The binder covers a largely helical surface of a histidine kinase from a Spirochaetaceae bacterium, where leucine and phenylalanine side chains lie among polar and acidic ones. All structures and outcomes here are computed predictions, not measurements.

Target, possibly a single domain of the kinase: MTEQRKNEFLSLSLAHAGELAYAEEAAGSYELLGHLNRFFRYVTHQADRVILKDEIRACQAYVSIQQISSPFSLTVDFEPTDETEEALVSRFAVIDVLDEYIESSSGMQPAGLALTLRLRREGPTVQCELYAQGKATPETVRALA

Starting design, a three-helix minibinder: PSSLSFERLRRLFFSLSGGSSASEDIKAMKEILKFLFSRSGDDSEKIKEFLESLFGFDFDDDD

Co-folded model of the target and the binder:
């Protein structure tokens, strides 16, 4: 069986499971399956460059899945601007910023993390800034484009 | 504790993105589903039975 056919099978199976969850009024499972299917389709799409809006939507699904699966509390407030939504970025560029920070700080923050992720254009590039709650200075600044 | 669970799930998801074989992708998805639904507190027995039947695994921890 080809890799593409198996990926299509997995996505359709997740969608069907979501329909079962909806019919059973299992709201938590329905939401989880929706996030999982959305993120699965994103990671298997095989594109090196993506529209920032799509990357952010995938990040939101990823955070939601991690929040459901972990006792570690994680909230991320995404603050893109209209001028950045259609910028082309490397796939996973924003996810990598989140993962690197969470991995480096999770042992120091047992209650969890509350973050703000801002995106703004700086001339020809898009800057990704990650702020911890209550901080005026970003913890991480990463050029995306 | 929580950082280990987060990293394990992240590694499984990223294995799906790397152009891995279809059999590796199915294995990763099985582990993701097993992990997520074994820790969910939601009422999902029918969904678990569907996923177990479809992917050929058991959400029980006997293995």
């Amino acid at each position: 069986m080809t890799e593409q056919r198996k990926n299509e099978f997995l996505s359709l199976s997740l969608a069907h499971a979501g329909e079962l969850a909806y019919a059973e009024e299992a709201a938590g499972s329905y939401e989880l399956l929706g996030h999982l299917n959305r993120f699965f389709r994103y990671v298997t799409h095989q594109a090196d460059r993506v529209i920032l809006k799509d990357e952010i939507r995938a990040c939101q699904a990823y955070v939601s899945i991690q929040q459901i699966s972990s006792p570690f509390s994680l909230t991320v407030d995404f603050e893109p601007t209209d001028e950045t939504e259609e910028a082309l970025v490397s796939r996973f560029a924003v996810i990598d910023v989140l993962d690197e920070y969470i991995e480096s700080s999770s042992g120091m923050q047992p209650a969890g993390l509350a973050l703000t992720l801002r995106l703004r254009r700086e001339g020809p590039t898009v800057q990704c800034e990650l702020y911890a709650q209550g901080k005026a200075t970003p913890e991480t600044v990463r050029a995306l484009a | 504790p929580s950082s280990l669970s987060f990293e394990r799930l992240r590694r499984l998801f990223f294995s799906l993105s790397g152009g891995s074989s279809a059999s590796e992708d199915i294995k990763a998805m099985k582990e993701i589903l097993k992990f997520l639904f074994s820790r969910s507190g939601d009422d999902s027995e029918k969904i678990k039975e569907f996923l177990e039947s479809l992917f050929g695994f058991d959400f029980d921890d006997d293995d």

## Variant 1

Together, p.Glu7Ser and p.Met29Leu rank worse than the starting design, which remains the current lead. Binder Glu7 in helix 1 lies near the like-charged target Glu103, and Met29 in helix 2 rests against target Leu10 and Phe40. The variant cannot be placed reliably, and neither mutation can be blamed individually.

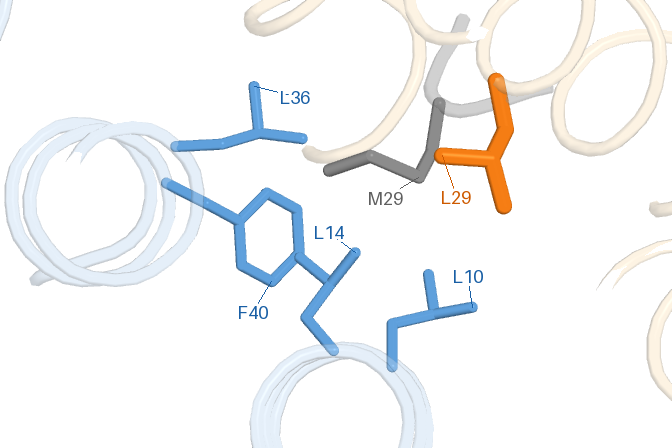
Binder p.Met29Leu near target Leu10, Leu14, Leu36 and Phe40, with the old side chain gray, the new one orange and target residues blue. In every panel, a dashed line is a polar contact in that particular model; the description keeps to bonds found in a majority of the models.

## Variant 2

The mutation p.Leu54Val leaves the ranking essentially unchanged and is not kept. In helix 3, valine reaches target Phe9 and Ser13 just as leucine does, and binder Leu51 gains target Ala17. Either aliphatic side chain appears adequate.

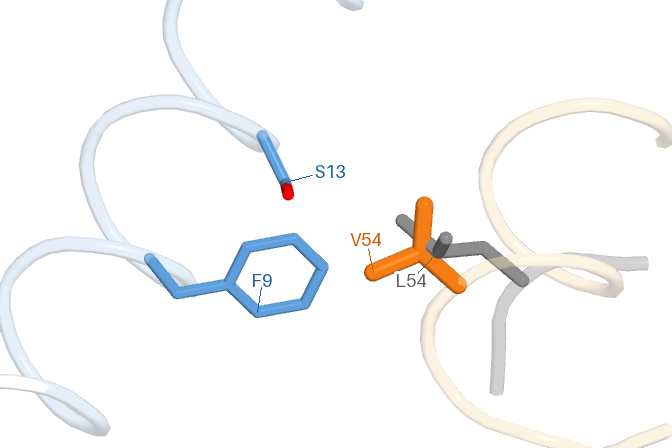
Binder p.Leu54Val beside target Phe9 and Ser13.

## Variant 3

With p.Phe14Ala, the design is a poorer predicted binder, so the lead stands. Binder Phe14 in helix 1 meets target Ile95, whereas the alanine variant has no dependable placement. A methyl group may be too small to replace the ring's hydrophobic contact.

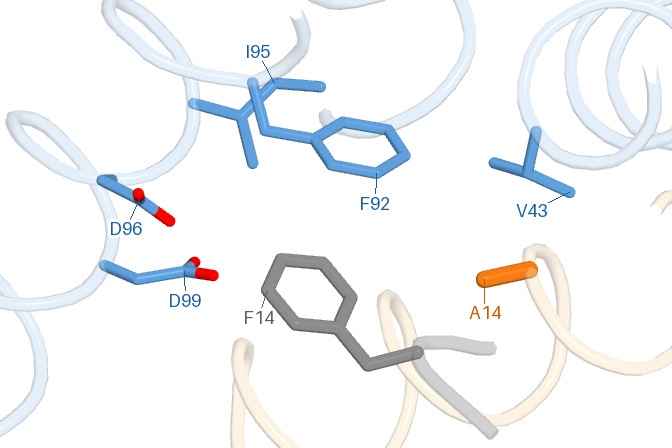
Binder p.Phe14Ala, overlaid on the earlier pose, near target Val43, Phe92 and Ile95.

## Variant 4

The mutation p.Phe13Ala is predicted to boost binding and gives a new lead. Binder Phe13 in helix 1 contacts target Leu36, Phe39 and Ile65; with alanine, the binder shifts and this position meets target Phe40.

Binder Leu4 gains a backbone hydrogen bond to target Gln66 and contact with Ser69. Binder Phe6 trades target Gln66 and Ile102 for Phe39, and binder Glu7 escapes target Glu103. Removing the bulky ring plausibly permits a better overall seating.

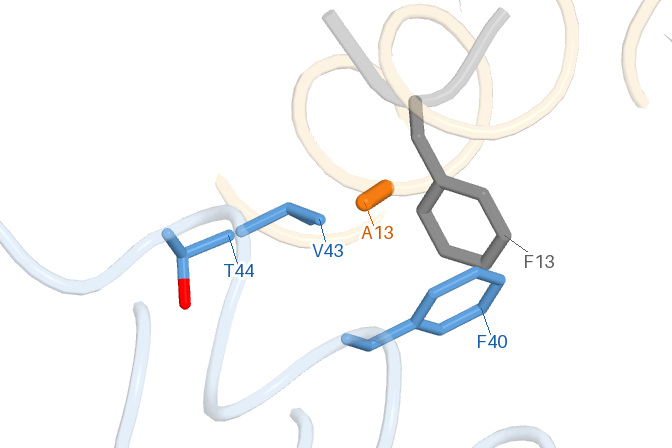
Binder p.Phe13Ala near target Phe40, Val43 and Thr44, with the old binder overlaid on the new pose.

## Variant 5

Introducing p.Leu12Ile is computed to be unfavorable, and leucine stays. Both isomers touch target Phe40 from helix 1, so the contacts do not explain the decline. Isoleucine's lower helix propensity may contribute.

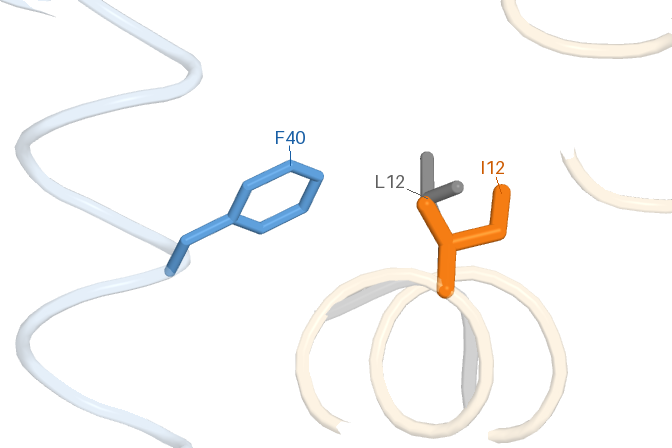
Binder p.Leu12Ile beside target Phe40.

## Variant 6

The p.Leu36Lys variant ranks worse than the current lead and is dropped. In helix 2, binder Leu36 lies against target Leu32 and Ser69, while lysine meets Gly28 and Ile68 instead. Binder Leu12, Phe35 and Phe37 each lose a contact, although others form near the N-terminus and along helix 1. A charged side chain probably suits the patch around target Leu32 poorly.

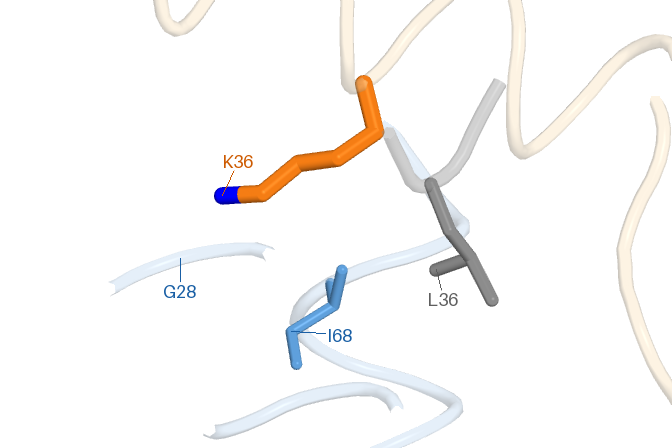
Binder p.Leu36Lys near target Gly28 and Ile68, with the old binder overlaid on the new pose.

## Variant 7

The effect of p.Phe14Tyr is computed to be about neutral, and the lead is unchanged. Binder Phe14 now sits against target Thr44. Tyrosine preserves that contact and adds a hydrogen bond to the backbone of target Val43, without evident benefit. The ring may matter more than the hydroxyl.

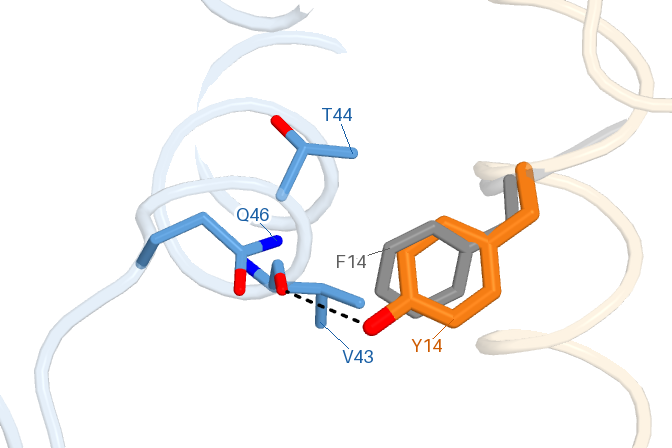
Binder p.Phe14Tyr near target Val43, Thr44 and Gln46.

## Variant 8

The mutation p.Ser17Pro is predicted to be severely damaging and is discarded. Binder Ser17 only grazes target Lys6, Asn7 and Leu10, yet the proline variant has no trustworthy pose. Proline lacks the amide hydrogen that helical bonding requires, so it may distort helix 1.

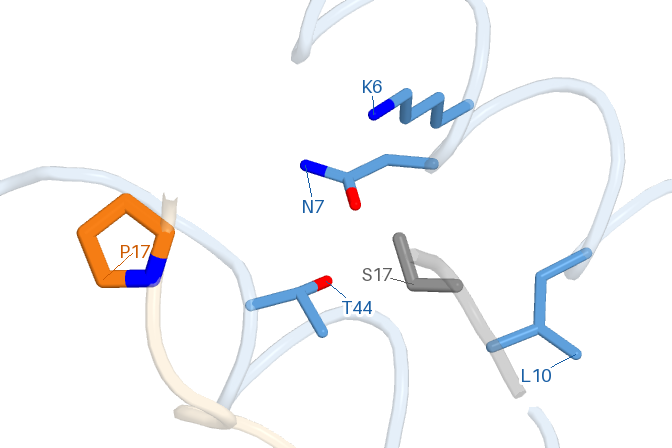
Binder p.Ser17Pro, overlaid on the earlier pose, near target Lys6, Asn7 and Leu10.

## Variant 9

Combining p.Leu4Ile and p.Ile47Thr yields a far better predicted binder, which becomes the current lead. In the N-terminal loop, binder Ile4 retains leucine's interactions with target Gln66 and Ser69. In helix 3, binder Ile47 simply touches target Ala21, whereas threonine contacts Ala17 and hydrogen-bonds to the backbones of both alanines.

The backbones of binder Glu45 and Lys46 also gain hydrogen bonds to target Glu24, while binder Ser40 loses its bond to target Ser29. The new polar network could explain the gain, but neither mutation is tested alone.

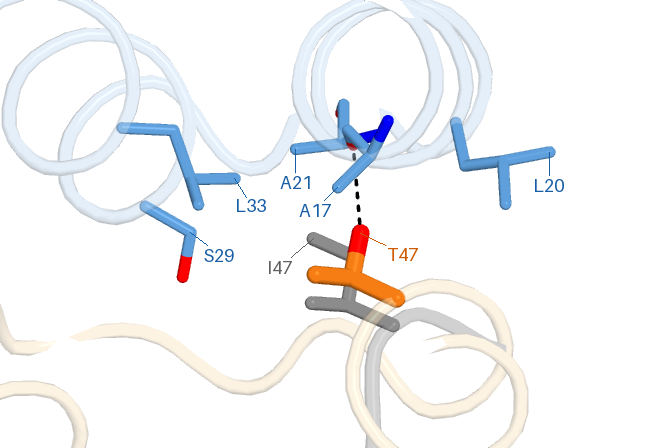
Binder p.Ile47Thr near target Ala17, Leu20 and Ala21.

## Variant 10

Pairing p.Ser17His with p.Arg39Trp is computed to be strongly unfavorable; neither is retained. Histidine keeps binder Ser17's hydrogen bond to target Asn7 and adds contacts with Lys6, Asn7 and Thr44. In helix 2, binder Arg39 hydrogen-bonds to the backbone of target Ile68 and Ser70, whereas tryptophan merely leans on Ser69, Ser70 and Pro71. Losing those bonds may be costly, though histidine could share responsibility.

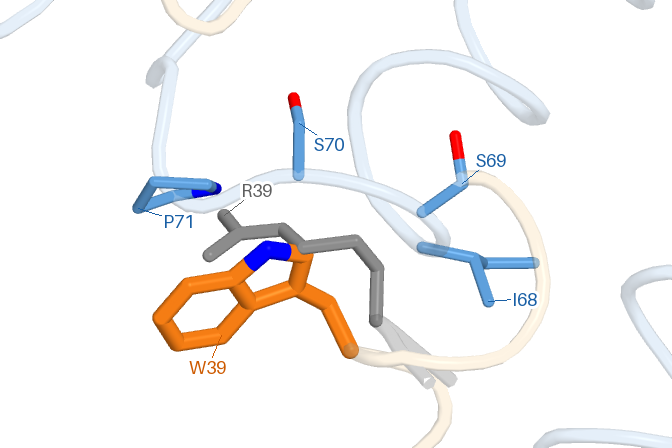
Binder p.Arg39Trp near target Ile68, Ser69, Ser70 and Pro71.

## Variant 11

The variant carrying p.Leu36Glu and p.Arg39Met ranks far worse, leaving the lead in place. No reliable pose emerges. Glutamate puts a charge where binder Leu36 meets target Leu32, and methionine cannot donate arginine's hydrogen bonds. Either change could be responsible.

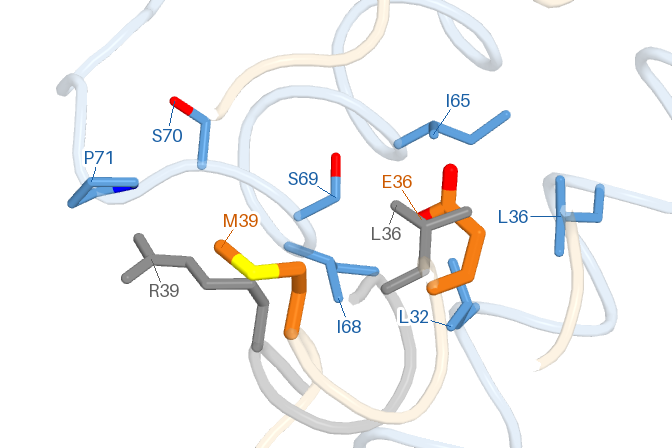
Binder p.Leu36Glu and p.Arg39Met near target Leu32, Ile68 and Ser70.

## Variant 12

On its own, p.Ser44Gln is predicted to diminish binding, so serine stays. From the loop before helix 3, binder Ser44 touches target Ala21 and hydrogen-bonds to Glu24. The longer glutamine bonds to target Ser29 instead, which apparently does not compensate.

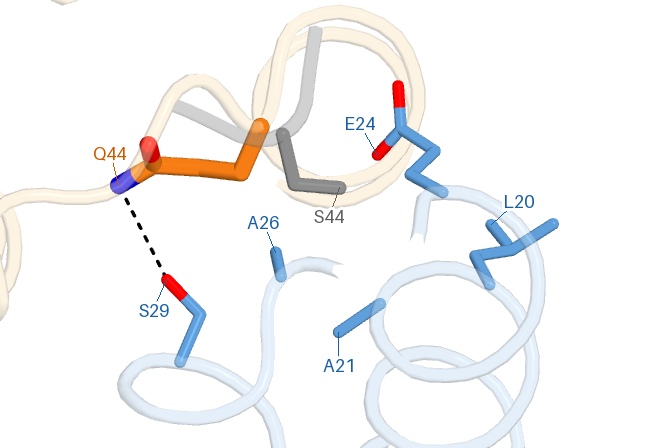
Binder p.Ser44Gln near target Ala21, Glu24 and Ser29.

## Variant 13

With p.Ser3His and p.Phe37Tyr, the design is a much poorer predicted binder and is set aside. Binder Ser3, in the N-terminal loop, skims target Gln66, Ser69 and Ser70; histidine reaches Ile102 and Glu103. In helix 2, tyrosine adds a hydrogen bond to target Ser29 but gives up binder Phe37's contacts with target Leu32 and Leu33. That hydrophobic loss may matter, but the two effects cannot be separated.

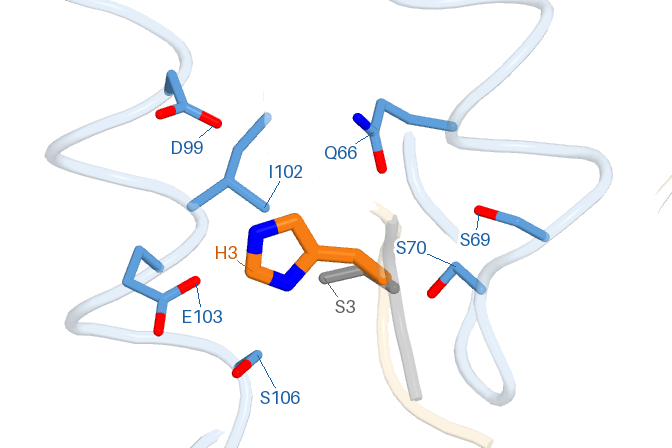
Binder p.Ser3His near target Gln66, Ser69, Ile102 and Glu103.

## Variant 14

The mutation p.Leu16Met is predicted to be advantageous and is carried forward as the current lead. In helix 1, binder Leu16 contacts target Leu10 and Phe40, while methionine keeps only Leu10. Binder Ser17 settles against target Lys6 and Leu10 but loses its bond to Asn7, and binder Phe14 and Phe55 lose contacts. Methionine's flexibility may ease the fit, although these contacts offer no clear explanation.

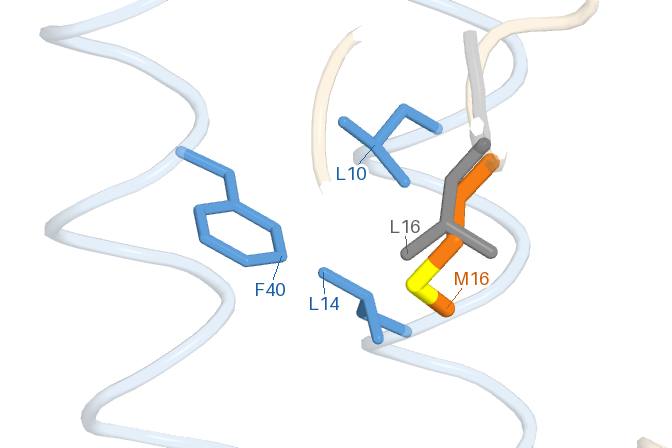
Binder p.Leu16Met near target Leu10, Leu14 and Phe40.

## Variant 15

Jointly, p.Asp43Asn and p.Ser44Val are predicted to diminish binding sharply, and the lead holds. Binder loop residue 43 is marginal in both forms, brushing target Ala26 and Ser29 as aspartate and Glu24 as asparagine. Valine forfeits binder Ser44's hydrogen bond to target Glu24 and its contact with Ala21. New bonds from binder Thr47 to target Glu24 evidently do not make up the difference.

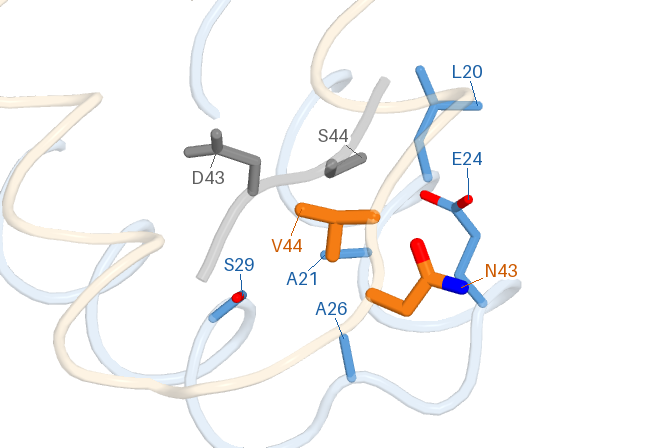
Binder p.Asp43Asn and p.Ser44Val near target Ala21, Glu24, Ala26 and Ser29.

## Variant 16

Alone, p.Ser44Val ranks far worse than the current lead and is not adopted, showing that it suffices for a large decline. Valine again makes only glancing contact with target Glu24, Ala26 and Ser29. Together with the glutamine result, this suggests that the site favors a small hydroxyl-bearing side chain able to bond to target Glu24.

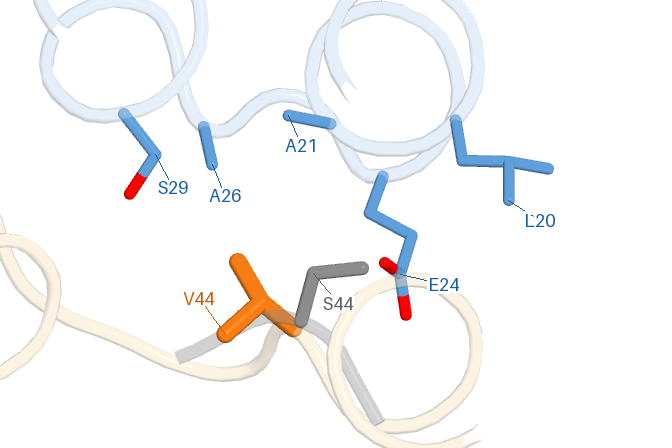
Binder p.Ser44Val near target Ala21, Glu24, Ala26 and Ser29.

## Final design and target preferences

The best design is variant 14, which carries p.Leu4Ile, p.Phe13Ala, p.Leu16Met and p.Ile47Thr. It ranks far better than the start, and its interface is predicted with confidence.

Final sequence: PSSISFERLRRLAFSMSGGSSASEDIKAMKEILKFLFSRSGDDSEKTKEFLESLFGFDFDDDD

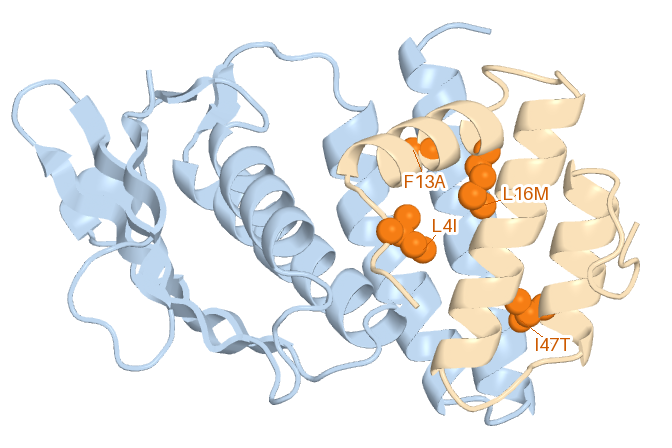
The final complex, with the target pale blue, the binder pale orange and side chains that differ from the start as orange spheres.

The predictions favor a hydrophobic face with precisely placed polar groups. In helix 1, binder Phe6 and Leu9 cover target Phe39 and Tyr62, though neither is varied. Leucine at 12 and a small residue at 13 suit target Phe40, methionine at 16 suits target Leu10, and position 14 accepts either phenylalanine or tyrosine. Binder Leu36 and Phe37 cover target Leu32, while the untested Phe50 lies along target Ala17 and Leu20. Binder position 54 accepts leucine or valine.

Among polar contacts, the clearest predicted preference is for binder Ser44 facing target Glu24. Binder Arg39 and Thr47, which bond to the target backbone, also look worth keeping, although they are changed only in pairs with other mutations. The predictions disfavor isoleucine at binder position 12, phenylalanine at 13, alanine at 14 in the starting pose, proline at 17, charge at 36, and glutamine or valine at 44.